The target is a phage protein from Lactobacillaceae, and the sequence used here may be just one domain of it. The site is mostly helical, with hydrophobic side chains set among polar and charged ones.

Target sequence: MSDDELLLILKTNLGISSTTRDTYLKPLLKSTRDELVNQKGIPVDDVTSEMFLVDLTAFRYRNRGEGVMPRNLAYRLHNLMIHRQGEQSRAASTDGGGD

The binder is a nanobody (VHH), and it starts as: QVQLVESGGGLVQAGGSLRLSCAVSGRIDDTFSMGWFRQAPGKEREFVATILWIVDKALYADSVKGRFTISRDTAKNMVFLQMNSLKIEDTALYYCAVRGGYFFQFLESKDGYNYWGQGTQVTVSS

Residues are numbered sequentially along each chain, not by an antibody scheme. Every structure and outcome here is a computed prediction, with no laboratory measurement behind it. Each variant is made from, and compared with, the best design so far, called the incumbent.

## Variant 1: I54->D + F106->W

Together, I54->D + F106->W are expected to hurt. In the starting design, I54 in CDR2 rests against target L8 and I9, while F106 in CDR3 lies against target Y75 and R76. The variant cannot be placed reliably on the target. A charge beside two hydrophobic residues could be responsible, as could the larger ring, and the pair does not separate them.

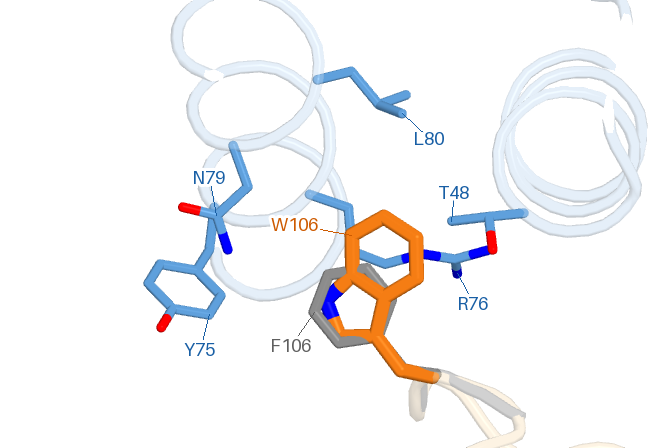
F106->W, laid onto the earlier design's pose near target T48, Y75, R76, N79 and L80, with the old side chain gray, the new one orange and target residues blue. Throughout, dashed lines are the polar contacts of just the one model drawn; only those that persist from model to model count as bonds in the text.

## Variant 2: G101->T

The CDR3 mutation G101->T is expected to hurt. The glycine has no steady contact with the target, and with threonine the binding arrangement becomes uncertain. The loop may need glycine's flexibility in this design, but the contacts offer no explanation.

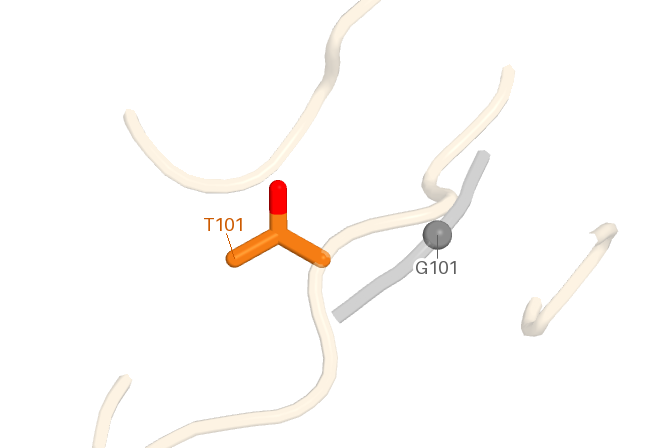
G101->T, with no target residue close enough to draw.

## Variant 3: Y102->S

Next door, Y102->S is predicted to hurt as well. The tyrosine leans on target N13, and the serine variant has no dependable placement. Losing a broad aromatic surface plausibly costs CDR3 a foothold. The starting design remains the incumbent.

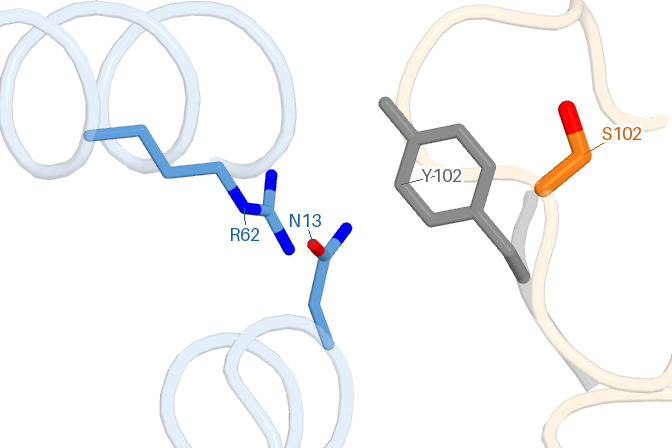
Y102->S beside target N13 and R62.

## Variant 4: F106->G

F106->G is expected to help greatly, and it gives a new incumbent. Where the phenylalanine met target Y75 and R76, glycine only grazes R76. The gains come elsewhere: binder F32 reaches target N13, while binder F104 picks up target P70 and moves its backbone hydrogen bond from target N72 to R76.

A reasonable inference is that a bulky ring here keeps CDR3 from settling, which also fits the earlier variant containing tryptophan. A side chain can touch the target and still hold its neighbors back.

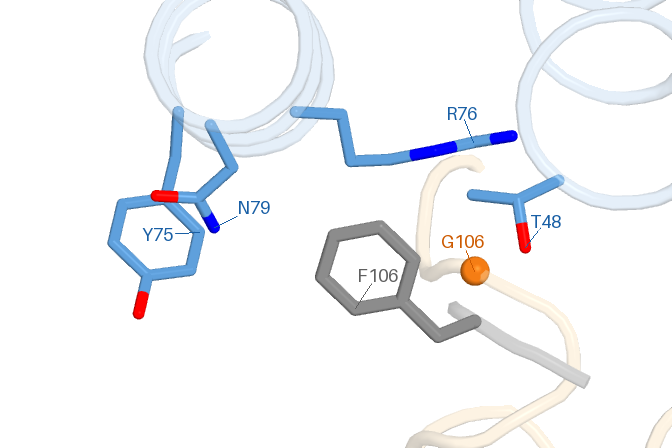
F106->G near target T48, Y75, R76 and N79.

## Variant 5: L107->Q

With L107->Q, the prediction is that it hurts badly. Both side chains at this CDR3 position touch target M51, and nearby, binder F103 replaces Y102 against target N13. The M51 contact survives, but a polar amide is probably a poorer partner than leucine for methionine's greasy side chain.

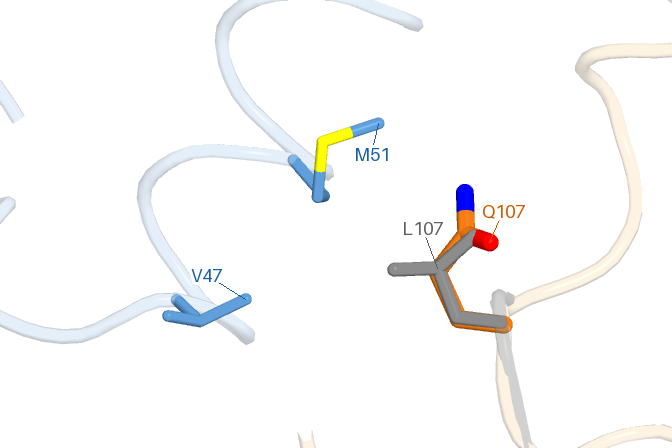
L107->Q beside target V47 and M51.

## Variant 6: R99->G + G106->F

Combining R99->G + G106->F is expected to hurt a great deal. Binder R99 has no steady target contact in the incumbent, G106 just brushes target R76, and the variant finds no convincing position. Restoring phenylalanine undoes the mutation from variant 4, which makes it a likely contributor. The effect of removing the arginine is unknown.

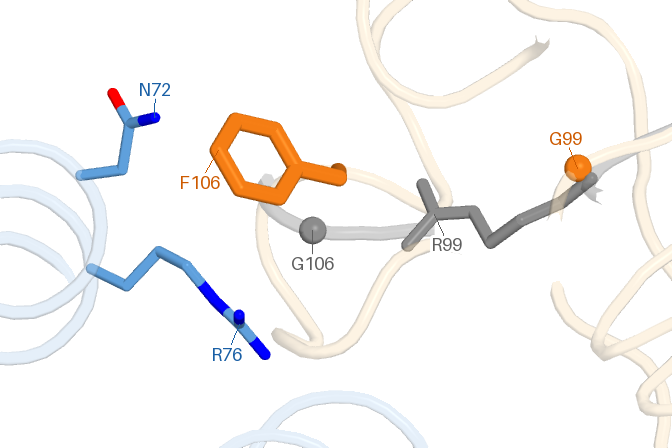
R99->G + G106->F, laid onto the earlier design's pose near target N72 and R76.

## Variant 7: D30->N + F103->I

The pair D30->N + F103->I is expected to help, and both mutations are carried forward. Neither new side chain does much directly. N30 in CDR1 lightly touches target T12, where aspartate had no steady contact. I103 in CDR3 skims target D55, as phenylalanine did, and also R76.

The clearer change is at binder Y102, which trades its packing against target N13 for hydrogen bonding from its backbone, including to N13's own backbone. That suggests a better-seated loop, though neither mutation can be credited alone.

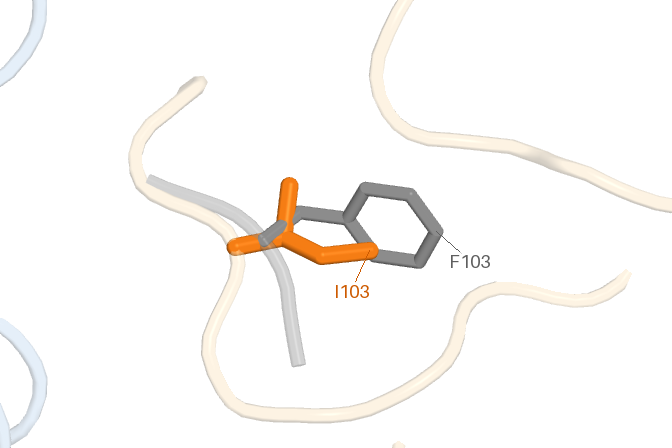
F103->I, with no target residue near enough to show.

## Variant 8: Y102->L

Y102->L is predicted to hurt. In the incumbent, the tyrosine hydrogen-bonds to target N13 through its backbone and nestles against target L14, A58 and R62. Leucine keeps only R62, and a new contact between binder I54 and target T12 does not make up the difference. Hydrophobic character alone seems insufficient here.

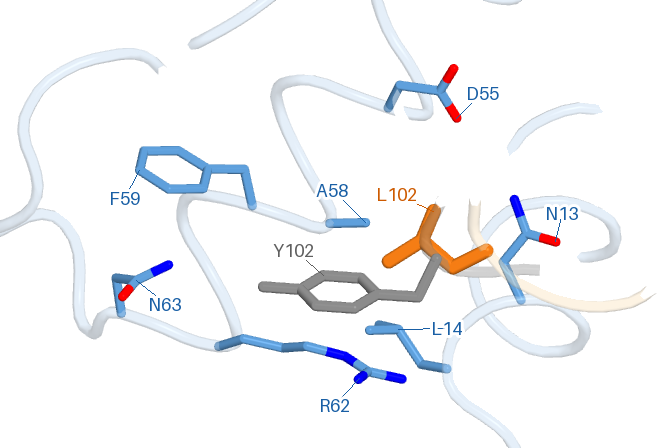
Y102->L among target N13, L14, D55, A58, F59, R62 and N63.

## Variant 9: F104->G

Removing a CDR3 ring with F104->G is expected to hurt severely. The phenylalanine sits against target F59, P70 and L73, with its backbone hydrogen-bonded to target R76. Glycine offers only a backbone bond to target N72. Binder Y102 also loses its bonds to target N13 and its contact with A58, so the ring appears both to cover a hydrophobic patch and to steady the loop.

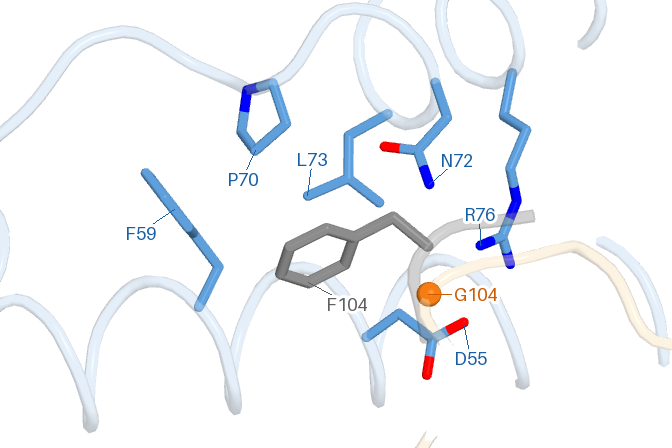
F104->G among target D55, F59, P70, N72, L73 and R76.

## Variant 10: K57->R

In CDR2, K57->R is expected to help, and this variant becomes the incumbent. Arginine keeps lysine's contact with target M1 and adds a salt bridge to target E5. Both side chains are positive, so the advantage probably lies in arginine's reach and its broad guanidinium group. Over in CDR3, Y102 gains contact with target F59, and F104 with target D55.

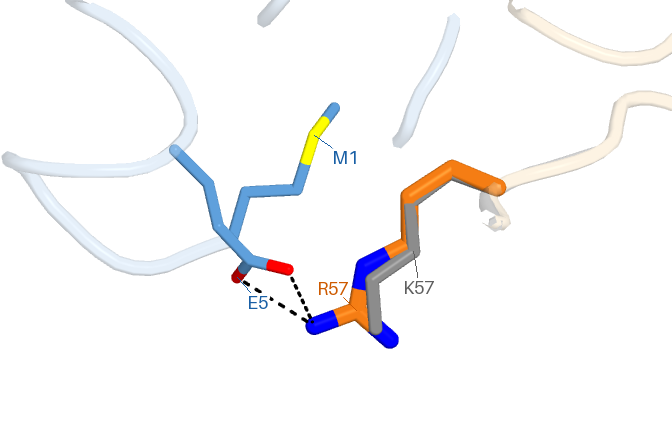
K57->R beside target M1 and E5.

## Variant 11: I54->L

Swapping isomers with I54->L is predicted to hurt. The side chain shifts from target L8 and I9 to L8 and T12. Binder L52 loses target I9, binder L59 loses target V47, and binder Y102 gives up its backbone-to-backbone bond with target N13. Binder R99 gains a salt bridge to target D55 but also approaches the like-charged R76. Isoleucine's branching may suit this helical surface better.

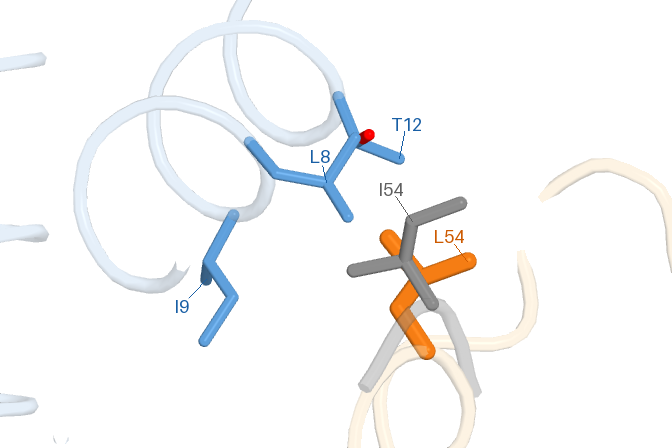
I54->L beside target L8, I9 and T12.

## Variant 12: Y102->F

Y102->F removes only a hydroxyl, yet is expected to hurt greatly. The hydrogen bonds to target N13 disappear along with the packing against L14, A58, F59 and R62, leaving a faint touch on N13. Binder L52 and Q105 also lose target I9 and N72, respectively.

Serine, leucine and phenylalanine all fall short here, suggesting that ring and hydroxyl are needed together. The lost bonds involve the binder's backbone, however, so the hydroxyl's role remains unexplained.

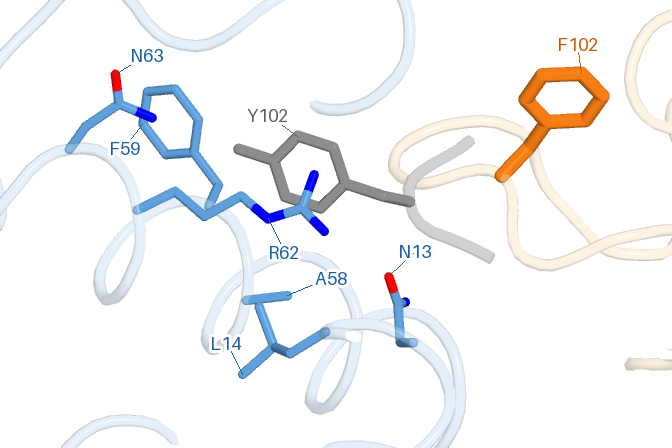
Y102->F among target N13, L14, A58, F59, R62 and N63.

## Variant 13: N114->D

Near the end of CDR3, N114->D is predicted to hurt badly. Neither residue makes steady contact with the target. Even so, binder Y102 goes from hydrogen-bonding with target N13 to simply resting on it, and loses target F59. The added negative charge may alter the loop's shape, though no direct contact explains the result.

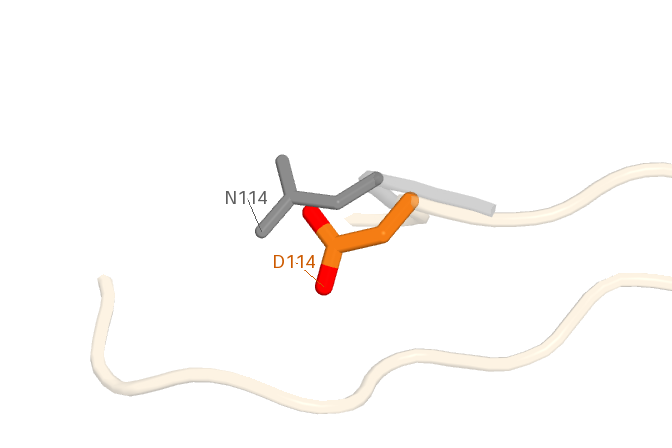
N114->D, with no target residue within drawing range.

## Variant 14: G101->T

On the current incumbent, G101->T is expected to make little difference, and it is not kept. Threonine lies against target T12 and N13, where glycine only grazed N13. On the other side of the balance, binder L52 and L59 lose target I9 and V47, binder Y102 loses its backbone-to-backbone bond, and binder R99 nears the positive target R76. The same mutation is predicted to hurt the starting design, so its effect depends on the surrounding sequence.

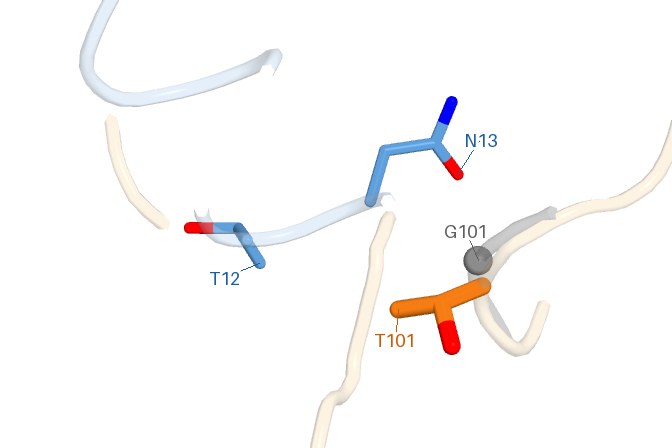
G101->T beside target T12 and N13.

## Variant 15: F32->G

F32->G in CDR1 is expected neither to help nor to hurt, so the incumbent stays. The ring's contacts with target I9, T12, N13 and M51 all vanish, and binder L52, L59 and Y102 suffer the same losses as in variant 14. Meanwhile, the backbone of binder G101 bonds to target N13, and binder R99 forms a salt bridge with target D55, albeit close to R76. These polar gains may compensate for the missing ring.

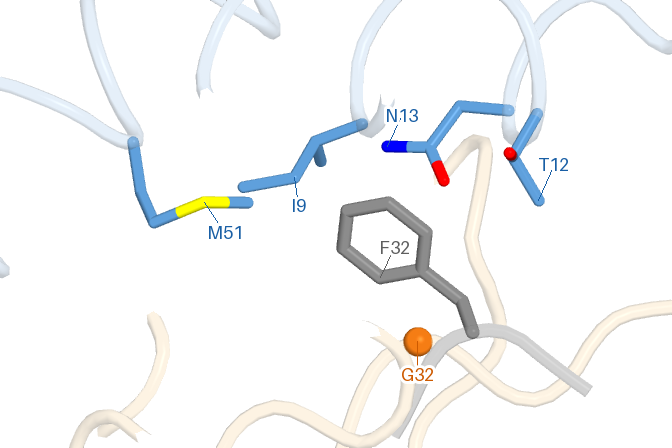
F32->G among target I9, T12, N13 and M51.

## Variant 16: I103->Y

The prediction for I103->Y is that it hurts. Isoleucine brushes target D55 and R76, and tyrosine brushes only D55. Its binder neighbor Y102 loses target L14 and exchanges its hydrogen bonds with target N13 for simple packing. Those bonds are also absent in the earlier designs with F103, hinting that an aromatic ring here disturbs the loop.

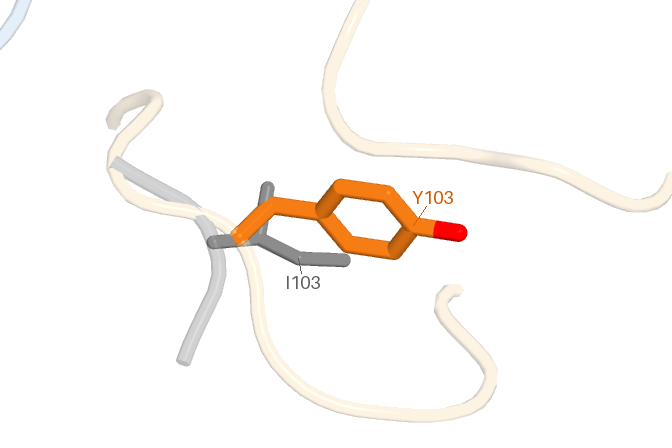
I103->Y, with no target residue close enough to appear.

## What this target wants

The best design is variant 10, which carries D30->N + K57->R + F103->I + F106->G. It is predicted to be far better than the start, with moderate confidence in the modelled interface.

Its sequence is: QVQLVESGGGLVQAGGSLRLSCAVSGRIDNTFSMGWFRQAPGKEREFVATILWIVDRALYADSVKGRFTISRDTAKNMVFLQMNSLKIEDTALYYCAVRGGYIFQGLESKDGYNYWGQGTQVTVSS

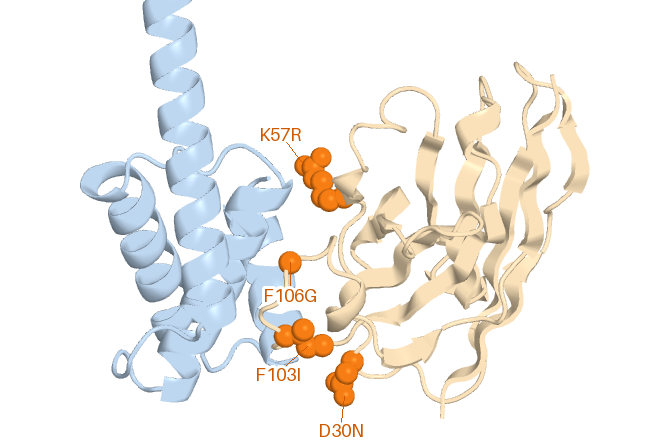
The whole final complex, with the target pale blue, the binder pale orange and the side chains that differ from the start as orange spheres.

The predictions favor a CDR3 built around two aromatic residues. Y102 lies against target L14, A58, F59 and R62 while its backbone bonds to N13, and F104 covers target F59, P70 and L73. Around them, the preference is for glycine at binder position 106 and a hydrophobic leucine at 107, facing target M51. Isoleucine is favored over tyrosine at 103, although its original gain cannot be separated from that of binder N30.

In CDR2, the predictions favor isoleucine at 54 against target L8 and I9, and arginine at 57 to reach target E5. Binder L52, V55 and L59 add nonpolar contacts but are untested, while F32 in CDR1 touches a broad area yet appears dispensable.

The changes to avoid, on these predictions, are a bulky ring at binder position 106, a polar side chain at 107, aspartate at 114, and replacements of Y102 or F104. Even substitutions as conservative as Y102->F and I54->L are expected to hurt.